# A nanobody against the toxin RelE

Our target is the toxin RelE: MSDAPTDSPAPYRVEVASPARRDLQRLPSRIVHAVIEFISGPLAGNPHRLSKPLRNDLAGLHSARRGDYRVLLRIDDPNHTIVVVRIDHRAHAYRT

Our starting nanobody, numbered sequentially like the target, is: EVQLVESGGGLVQAGGSLRLSCVASGITFSNAAMAWYRQPPGNERDWVATILADMEFYADSVKGRFTVSRDNAKNTLYLQMNSLEPEDTATYYCWDRGRDIWGQGTLVTVSS

The predicted pose of the binder on its target:
């Protein structure tokens, strides 16, 4: 059981775009579980702190890294929503 | 305050079915990540299923037998458990991942 401080911002809502849905379907269940926990917990809690804006062809998107995971997302602040567009897991790329 | 309350547990024979409910107060579920975990007697809490947006994910041990769903109008998360086995005996918890809030659990006992 955890206590969220009263100062913590509300977590962002999470949407998953079609490419990321396909990415998740290719990953083993344990990896999917770990990725979902990262996205739904820390990343959704403060996406601006835990991601970096991208440039050039990827402007408007952000990249978040956690160990072997890389999550590409769009942050929609007016709707308090993150949209996950791609998920990479280098340690298991061979096992697609 | 946000609270989660599980219900629907009980005693069931192997091969039977149960549907668990988790009612939330103080939040709206819409697109929130919600999960079911279970803790078998004397063991650690194990992941069972997660619903994120309209996507469903399952632990290998329950795939094909359990279905997670939610009804946003009723602010309720469900776990439909079919073809129950004695190994499914556990206290089942729902979890709001984004707020890191757990319910108090509902006991499921599957007899052989």
């Amino acid at each position: 059981m955890s206590d969220a401080p009263t100062d913590s911002p509300a977590p962002y809502r999470v949407e998953v775009a079609s490419p990321a849905r396909r990415d998740l379907q290719r990953l083993p269940s344990r990896i999917v579980h770990a990725v979902i926990e990262f996205i739904s917990g820390p990343l959704a809690g403060n996406p601006h702190r835990l991601s970096k804006p991208l440039r050039n062809d990827l402007a408007g998107l952000h990249s978040a890294r956690r160990g072997d995971y890389r999550v590409l997302l769009r942050i929609d602040d007016p709707n308090h929503t993150i949209v996950v567009v791609r998920i990479d897991h280098r340690a298991h790329a061979y096992r697609t | 305050e946000v609270q989660l309350v599980e219900s629907g547990g009980g005693l069931v024979q192997a091969g039977g079915s149960l549907r668990l409910s988790c009612v939330a107060s103080g939040i709206t579920f819409s697109n929130a990540a919600m999960a079911w975990y279970r803790q078998p007697p004397g063991n650690e809490r194990d992941w069972v299923a997660t619903i994120l947006a309209d996507m469903e994910f399952y632990a290998d041990s329950v795939k094909g037998r359990f279905t997670v769903s939610r009804d946003n109008a009723k602010n309720t998360l469900y776990l439909q458990m079919n073809s129950l086995e004695p190994e499914d005996t556990a206290t089942y918890y729902c979890w709001d991942r984004g707020r890191d809030i757990w319910g108090q659990g509902t006991l499921v006992t599957v007899s052989s």

Every structure and outcome here is computed, and none is measured.

## CDR2 and its neighbours

We begin with D54H/F57R. In the binder's CDR2, D54 forms a salt bridge with target R21, and F57 rests on target L24, V32 and I36. The prediction is a large regression from the start, our working design for now. No reliable pose emerges. Removing a charge pair and putting a charge on a hydrophobic patch could both contribute.

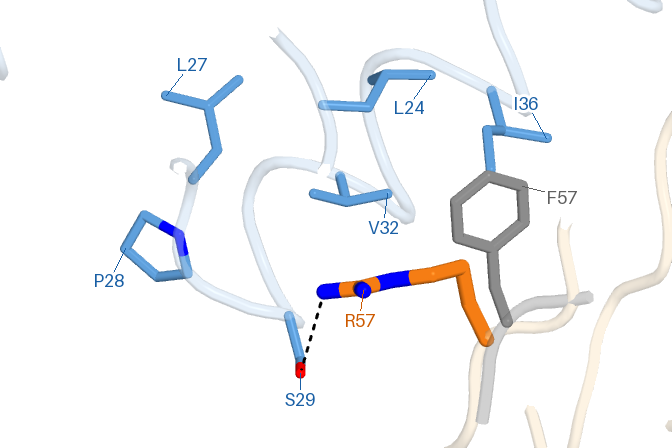
F57R near target L24, V32 and I36, with the old side chain gray, the new one orange and target residues blue. In every panel, a dashed line is a polar contact in that particular model; the text follows the consensus of the predictions, so the two can differ.

Next comes A33Y/F57I. Binder A33, in CDR1, grazes target S40, while F57 covers that hydrophobic patch. The predicted result is a loss relative to the working design. Y33 reaches target I36, E37 and S40, but I57 misses target L24, and binder R99 leaves target P11. The tyrosine may not compensate for the shorter reach at 57.

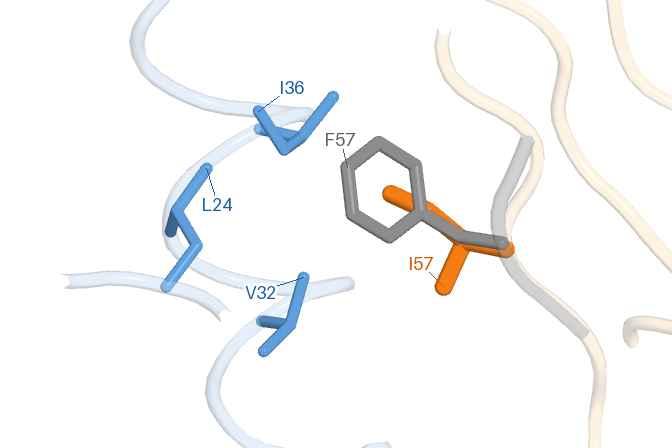
F57I beside target L24, V32 and I36.

In L52R/G98D, binder L52 starts against target V14, V16 and I36, and G98, in CDR3, brushes target P11 and S40. This binder is predicted to engage far less tightly than the working design. It cannot be placed with confidence. Arginine plausibly suits those nonpolar neighbours poorly, though we cannot separate it from the aspartate.

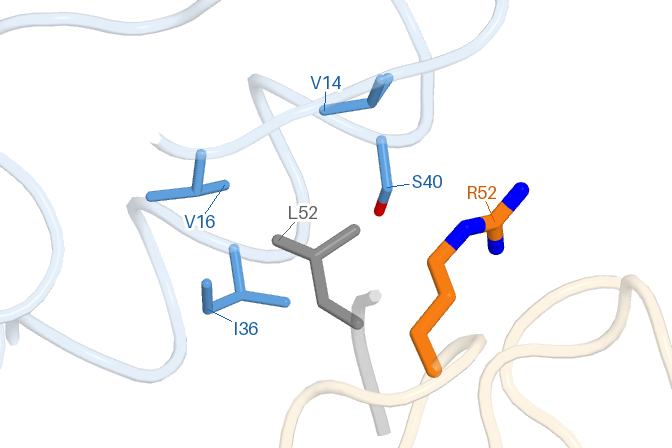
L52R among target V14, V16, I36 and S40.

L52P/R97P changes the same leucine along with CDR3's R97, which lies along target E37, S40 and G41 and hydrogen-bonds to the E37 backbone. On this prediction, binding would be much weaker. Again there is no dependable pose. Prolines restrict the backbone and could distort either loop.

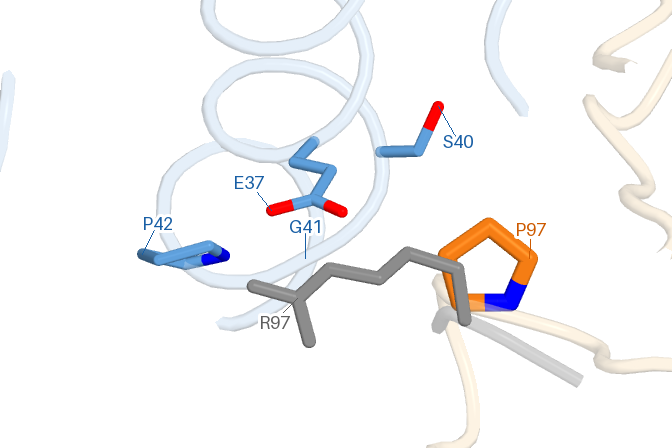
R97P beside target E37, S40, G41 and P42.

Now take N31D/F57L. Binder N31, in CDR1, skims target R13, V14 and E15, and F57 sits on its patch. We get a predicted regression. D31 makes a salt bridge with target R13, but L57 holds only target V32 and I36, and binder R99 loses target P11. Shorter reach may again be the cost.

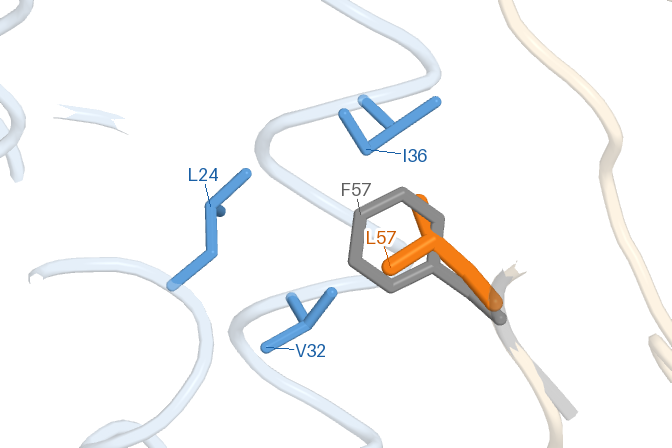
F57L with target L24, V32 and I36.

F57M changes that phenylalanine alone, and computed binding shows a loss. Methionine keeps target V32 and I36 but misses L24, and binder R99 again leaves target P11. With the rest of the loop as it stands, the broad ring seems to fill this site better.

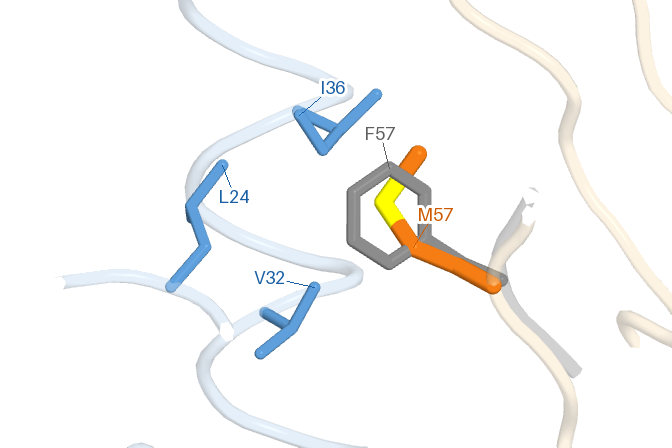
F57M facing target L24, V32 and I36.

## CDR3 and the edges of the interface

E56T/G98R pairs CDR2's E56, which has no lasting target contact, with the glycine near target P11 and S40. This binder is expected to engage about as tightly as the working design, which we keep. R98 settles on target P11 as binder R99 leaves it, so one contact may simply replace another.

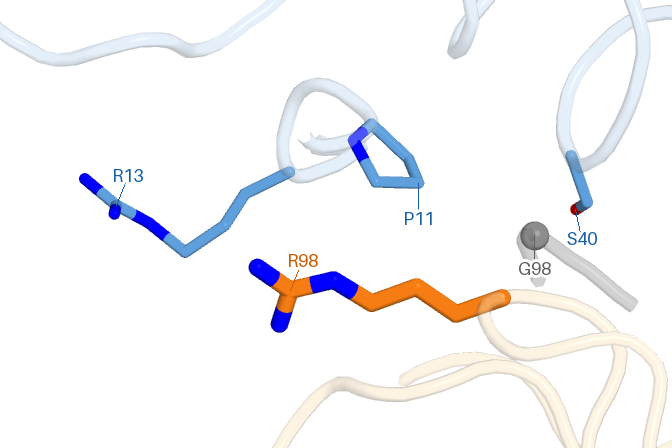
G98R near target P11, R13 and S40.

M55E replaces a CDR2 methionine lying against target V16, R21 and L24. On this prediction, binding would be weaker. E55 takes over the salt bridge to target R21 from binder D54 and gives up target V16 and L24. Binder R97 gains a bridge to target E37, while R99 loses its contact. The likely cost is nonpolar packing, surrendered for a charge pair the loop already has.

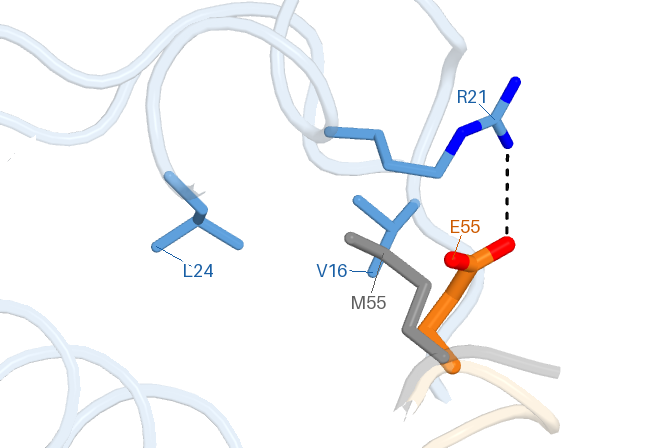
M55E beside target V16, R21 and L24.

D100E lengthens a CDR3 residue with no persistent target contact. The prediction is an improvement, and this becomes the working design. E100 makes no steady contact either, so the effect appears indirect. Binder R97 trades its backbone hydrogen bond for a salt bridge with target E37, while binder W95 and R99 stop packing against target E37 and P11, respectively. That bridge also appears with M55E, so it guarantees nothing.

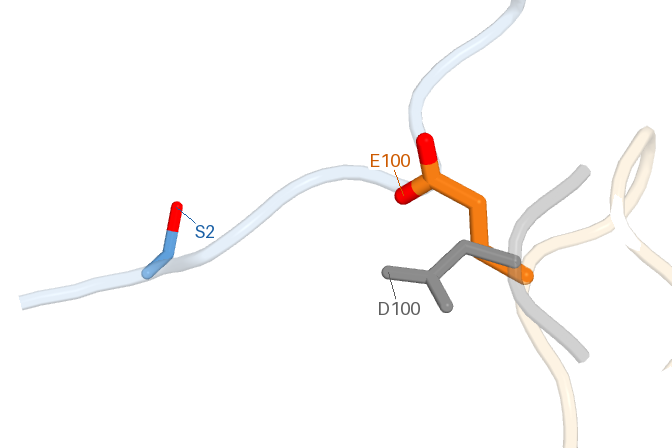
D100E with target S2.

Y58W enlarges a CDR2 residue that only grazes target S29. The predicted result is a loss relative to the new working design. Tryptophan touches S29 just as lightly, and binder L52 picks up target V16. These contacts do not explain the loss.

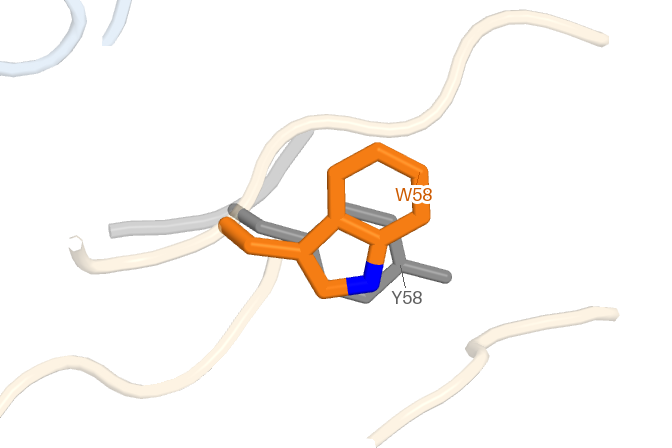
Y58W, with no target residue close enough to draw.

For N31W/G98I, binder N31 now leans on target R13, and G98 brushes target P11. The variant is modelled to engage about as tightly as the working design, and is set aside. W31 covers target Y12 and R13, and I98 meets target P11. Extra packing here seems to buy little.

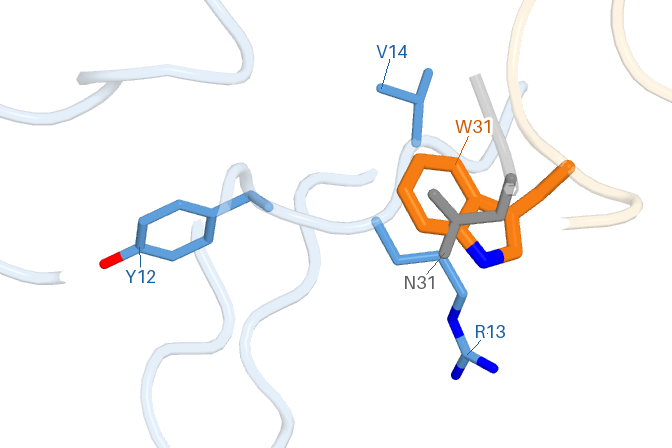
N31W near target Y12, R13 and V14, with the old binder laid onto the new pose.

D54W/G98A changes the binder's salt-bridge partner for target R21, along with that same glycine. Predicted binding is weaker. W54 hardly reaches R21, and A98 stays marginal at target P11. The missing charge pair is the likelier cause, although it is not tested alone.

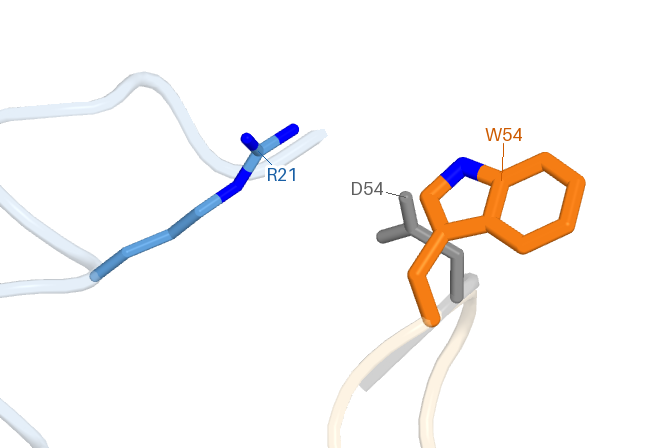
D54W beside target R21.

## The loops facing the target's strand and helix

A32S/A53Q alters a CDR1 and a CDR2 alanine, neither in steady contact with the target. We get a predicted improvement, and both mutations join D100E in the working design. S32 brushes target S40, while Q53 lies against target E15 and hydrogen-bonds to the V16 backbone. An amide suits exposed strand backbone, which may explain the gain, but the credit belongs to the pair.

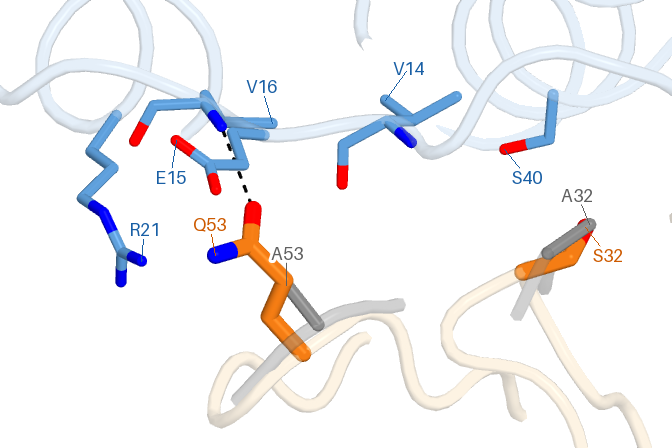
A53Q and A32S with target V14, E15, V16, R21 and S40.

Q53E/F57R changes that strand-binding glutamine and the phenylalanine on target L24, V32 and I36. Computed binding shows a loss. E53 leaves the strand for a salt bridge with target R21, and R57 keeps only target V32. Binder W47 and T50 gain hydrogen bonds to target H33, while binder D60 loses one to target S29. The new polar contacts apparently cannot replace the backbone bond and hydrophobic cover.

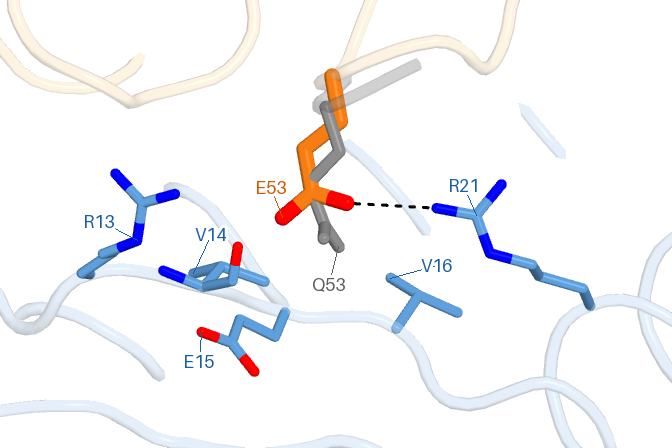
Q53E near target V14, E15, V16 and R21.

L52F/F57L swaps two CDR2 side chains. At this stage binder L52 rests on target I36 alone, and F57 on its usual patch. This binder is predicted to engage more tightly, and becomes the working design. F52 spans target V14, I36 and S40, and L57 meets target V32, H33 and I36. Binder W47 and T50 gain hydrogen bonds to target H33, and Q53 gains one to target R21. Meanwhile, binder M55 leaves target V16 and R21, and D60 leaves target S29.

Remember that F57L fares worse alongside N31D. A ring at 52 may make a smaller residue at 57 acceptable, although the background has also changed.

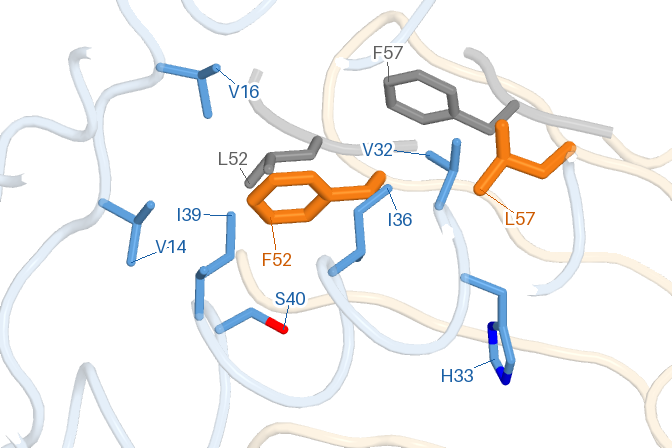
L52F and F57L against target V14, V32, H33, I36 and S40.

N31G removes a binder side chain that by now has no stable target contact. On this prediction, binding would be about the same, so we keep N31. Glycine makes no steady contact either, suggesting that this position contributes little.

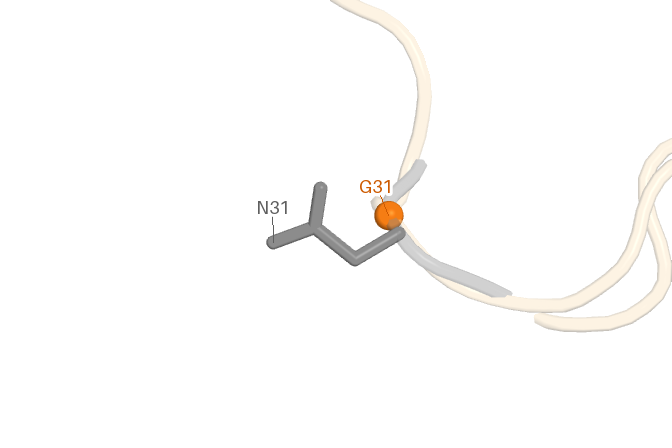
N31G, with no target residue near enough to show.

With F52Y/R97P, we change the binder's ring on target V14, I36 and S40, and its arginine, which bridges to target E37 and lies along S40 and G41. The prediction is a large regression. Y52 retains only target I36, and P97 only packing on target E37. Binder Y37 gains a hydrogen bond to target E37, while binder K63 loses one to target S29. The added hydroxyl may fit poorly, and proline lacks arginine's charge and reach.

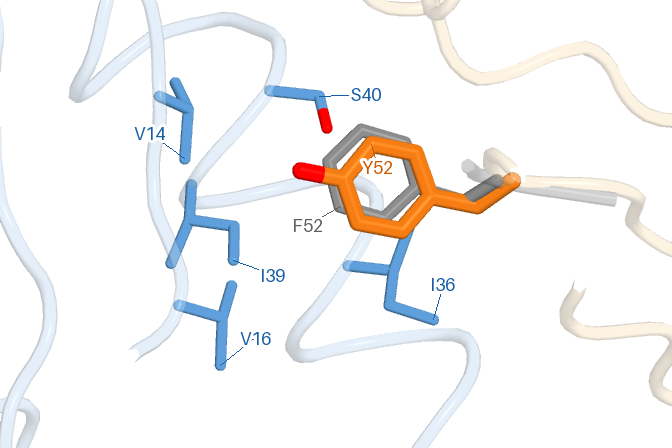
F52Y among target V14, V16, I36, I39 and S40.

F52V/R97F starts from those same contacts. The predicted result is a large loss. V52 touches only target V14, and F97 lies on target E37 and S40 without a salt bridge. Among other shifts, binder Q53 moves its backbone bond from target V14 to V16, and binder T50 loses target H33. Reduced bulk at 52 and lost charge at 97 could both matter.

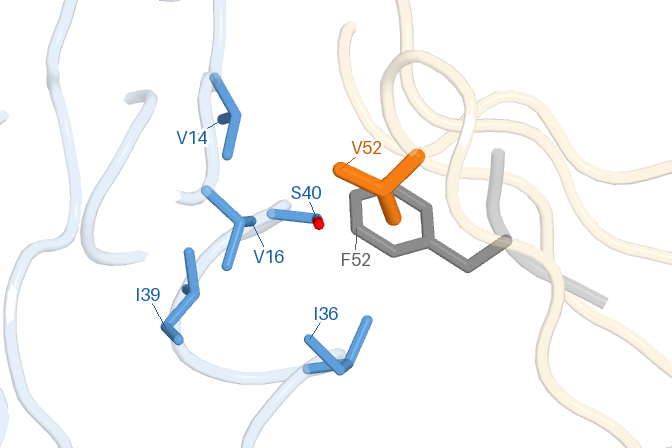
F52V among target V14, V16, I36, I39 and S40.

## The whole interface

The best design carries A32S/L52F/A53Q/F57L/D100E and has a confidently modelled interface, with predicted binding far better than the start: EVQLVESGGGLVQAGGSLRLSCVASGITFSNSAMAWYRQPPGNERDWVATIFQDMELYADSVKGRFTVSRDNAKNTLYLQMNSLEPEDTATYYCWDRGREIWGQGTLVTVSS

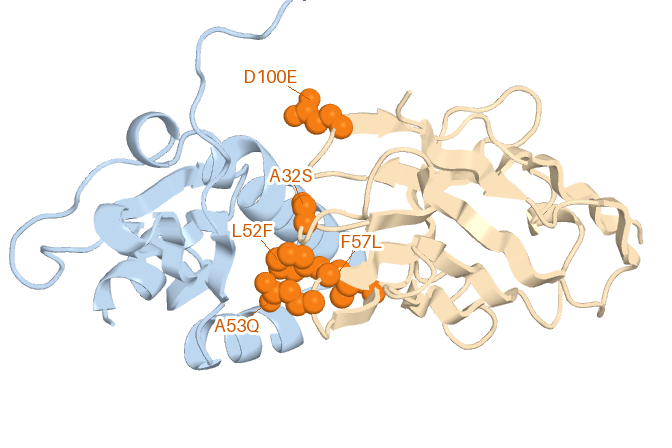
The final complex, with the target pale blue, the binder pale orange and side chains that differ from the start as orange spheres.

So what does RelE want? The predictions favor hydrophobic cover around target I36, best supplied here by binder F52 with L57, while binder M55 covers target L24. They favor complementary charges on either side: binder D54 against target R21, and binder R97 against target E37. They also favor glutamine at binder 53, introduced with S32, to reach the strand backbone, and glutamate at 100, apparently acting indirectly.

Around this core, binder Y37, W47 and T50 hydrogen-bond to target H33, while binder D46, K63 and W95 meet target R30, S29 and E37, respectively. No round mutates these residues.

The predictions disfavor glutamate at binder 55, tryptophan at 58, and combinations that put arginine at 52 or 57, introduce proline, or remove D54 or R97. Added bulk at 31 and 98 brings no clear predicted benefit, even when it adds contacts.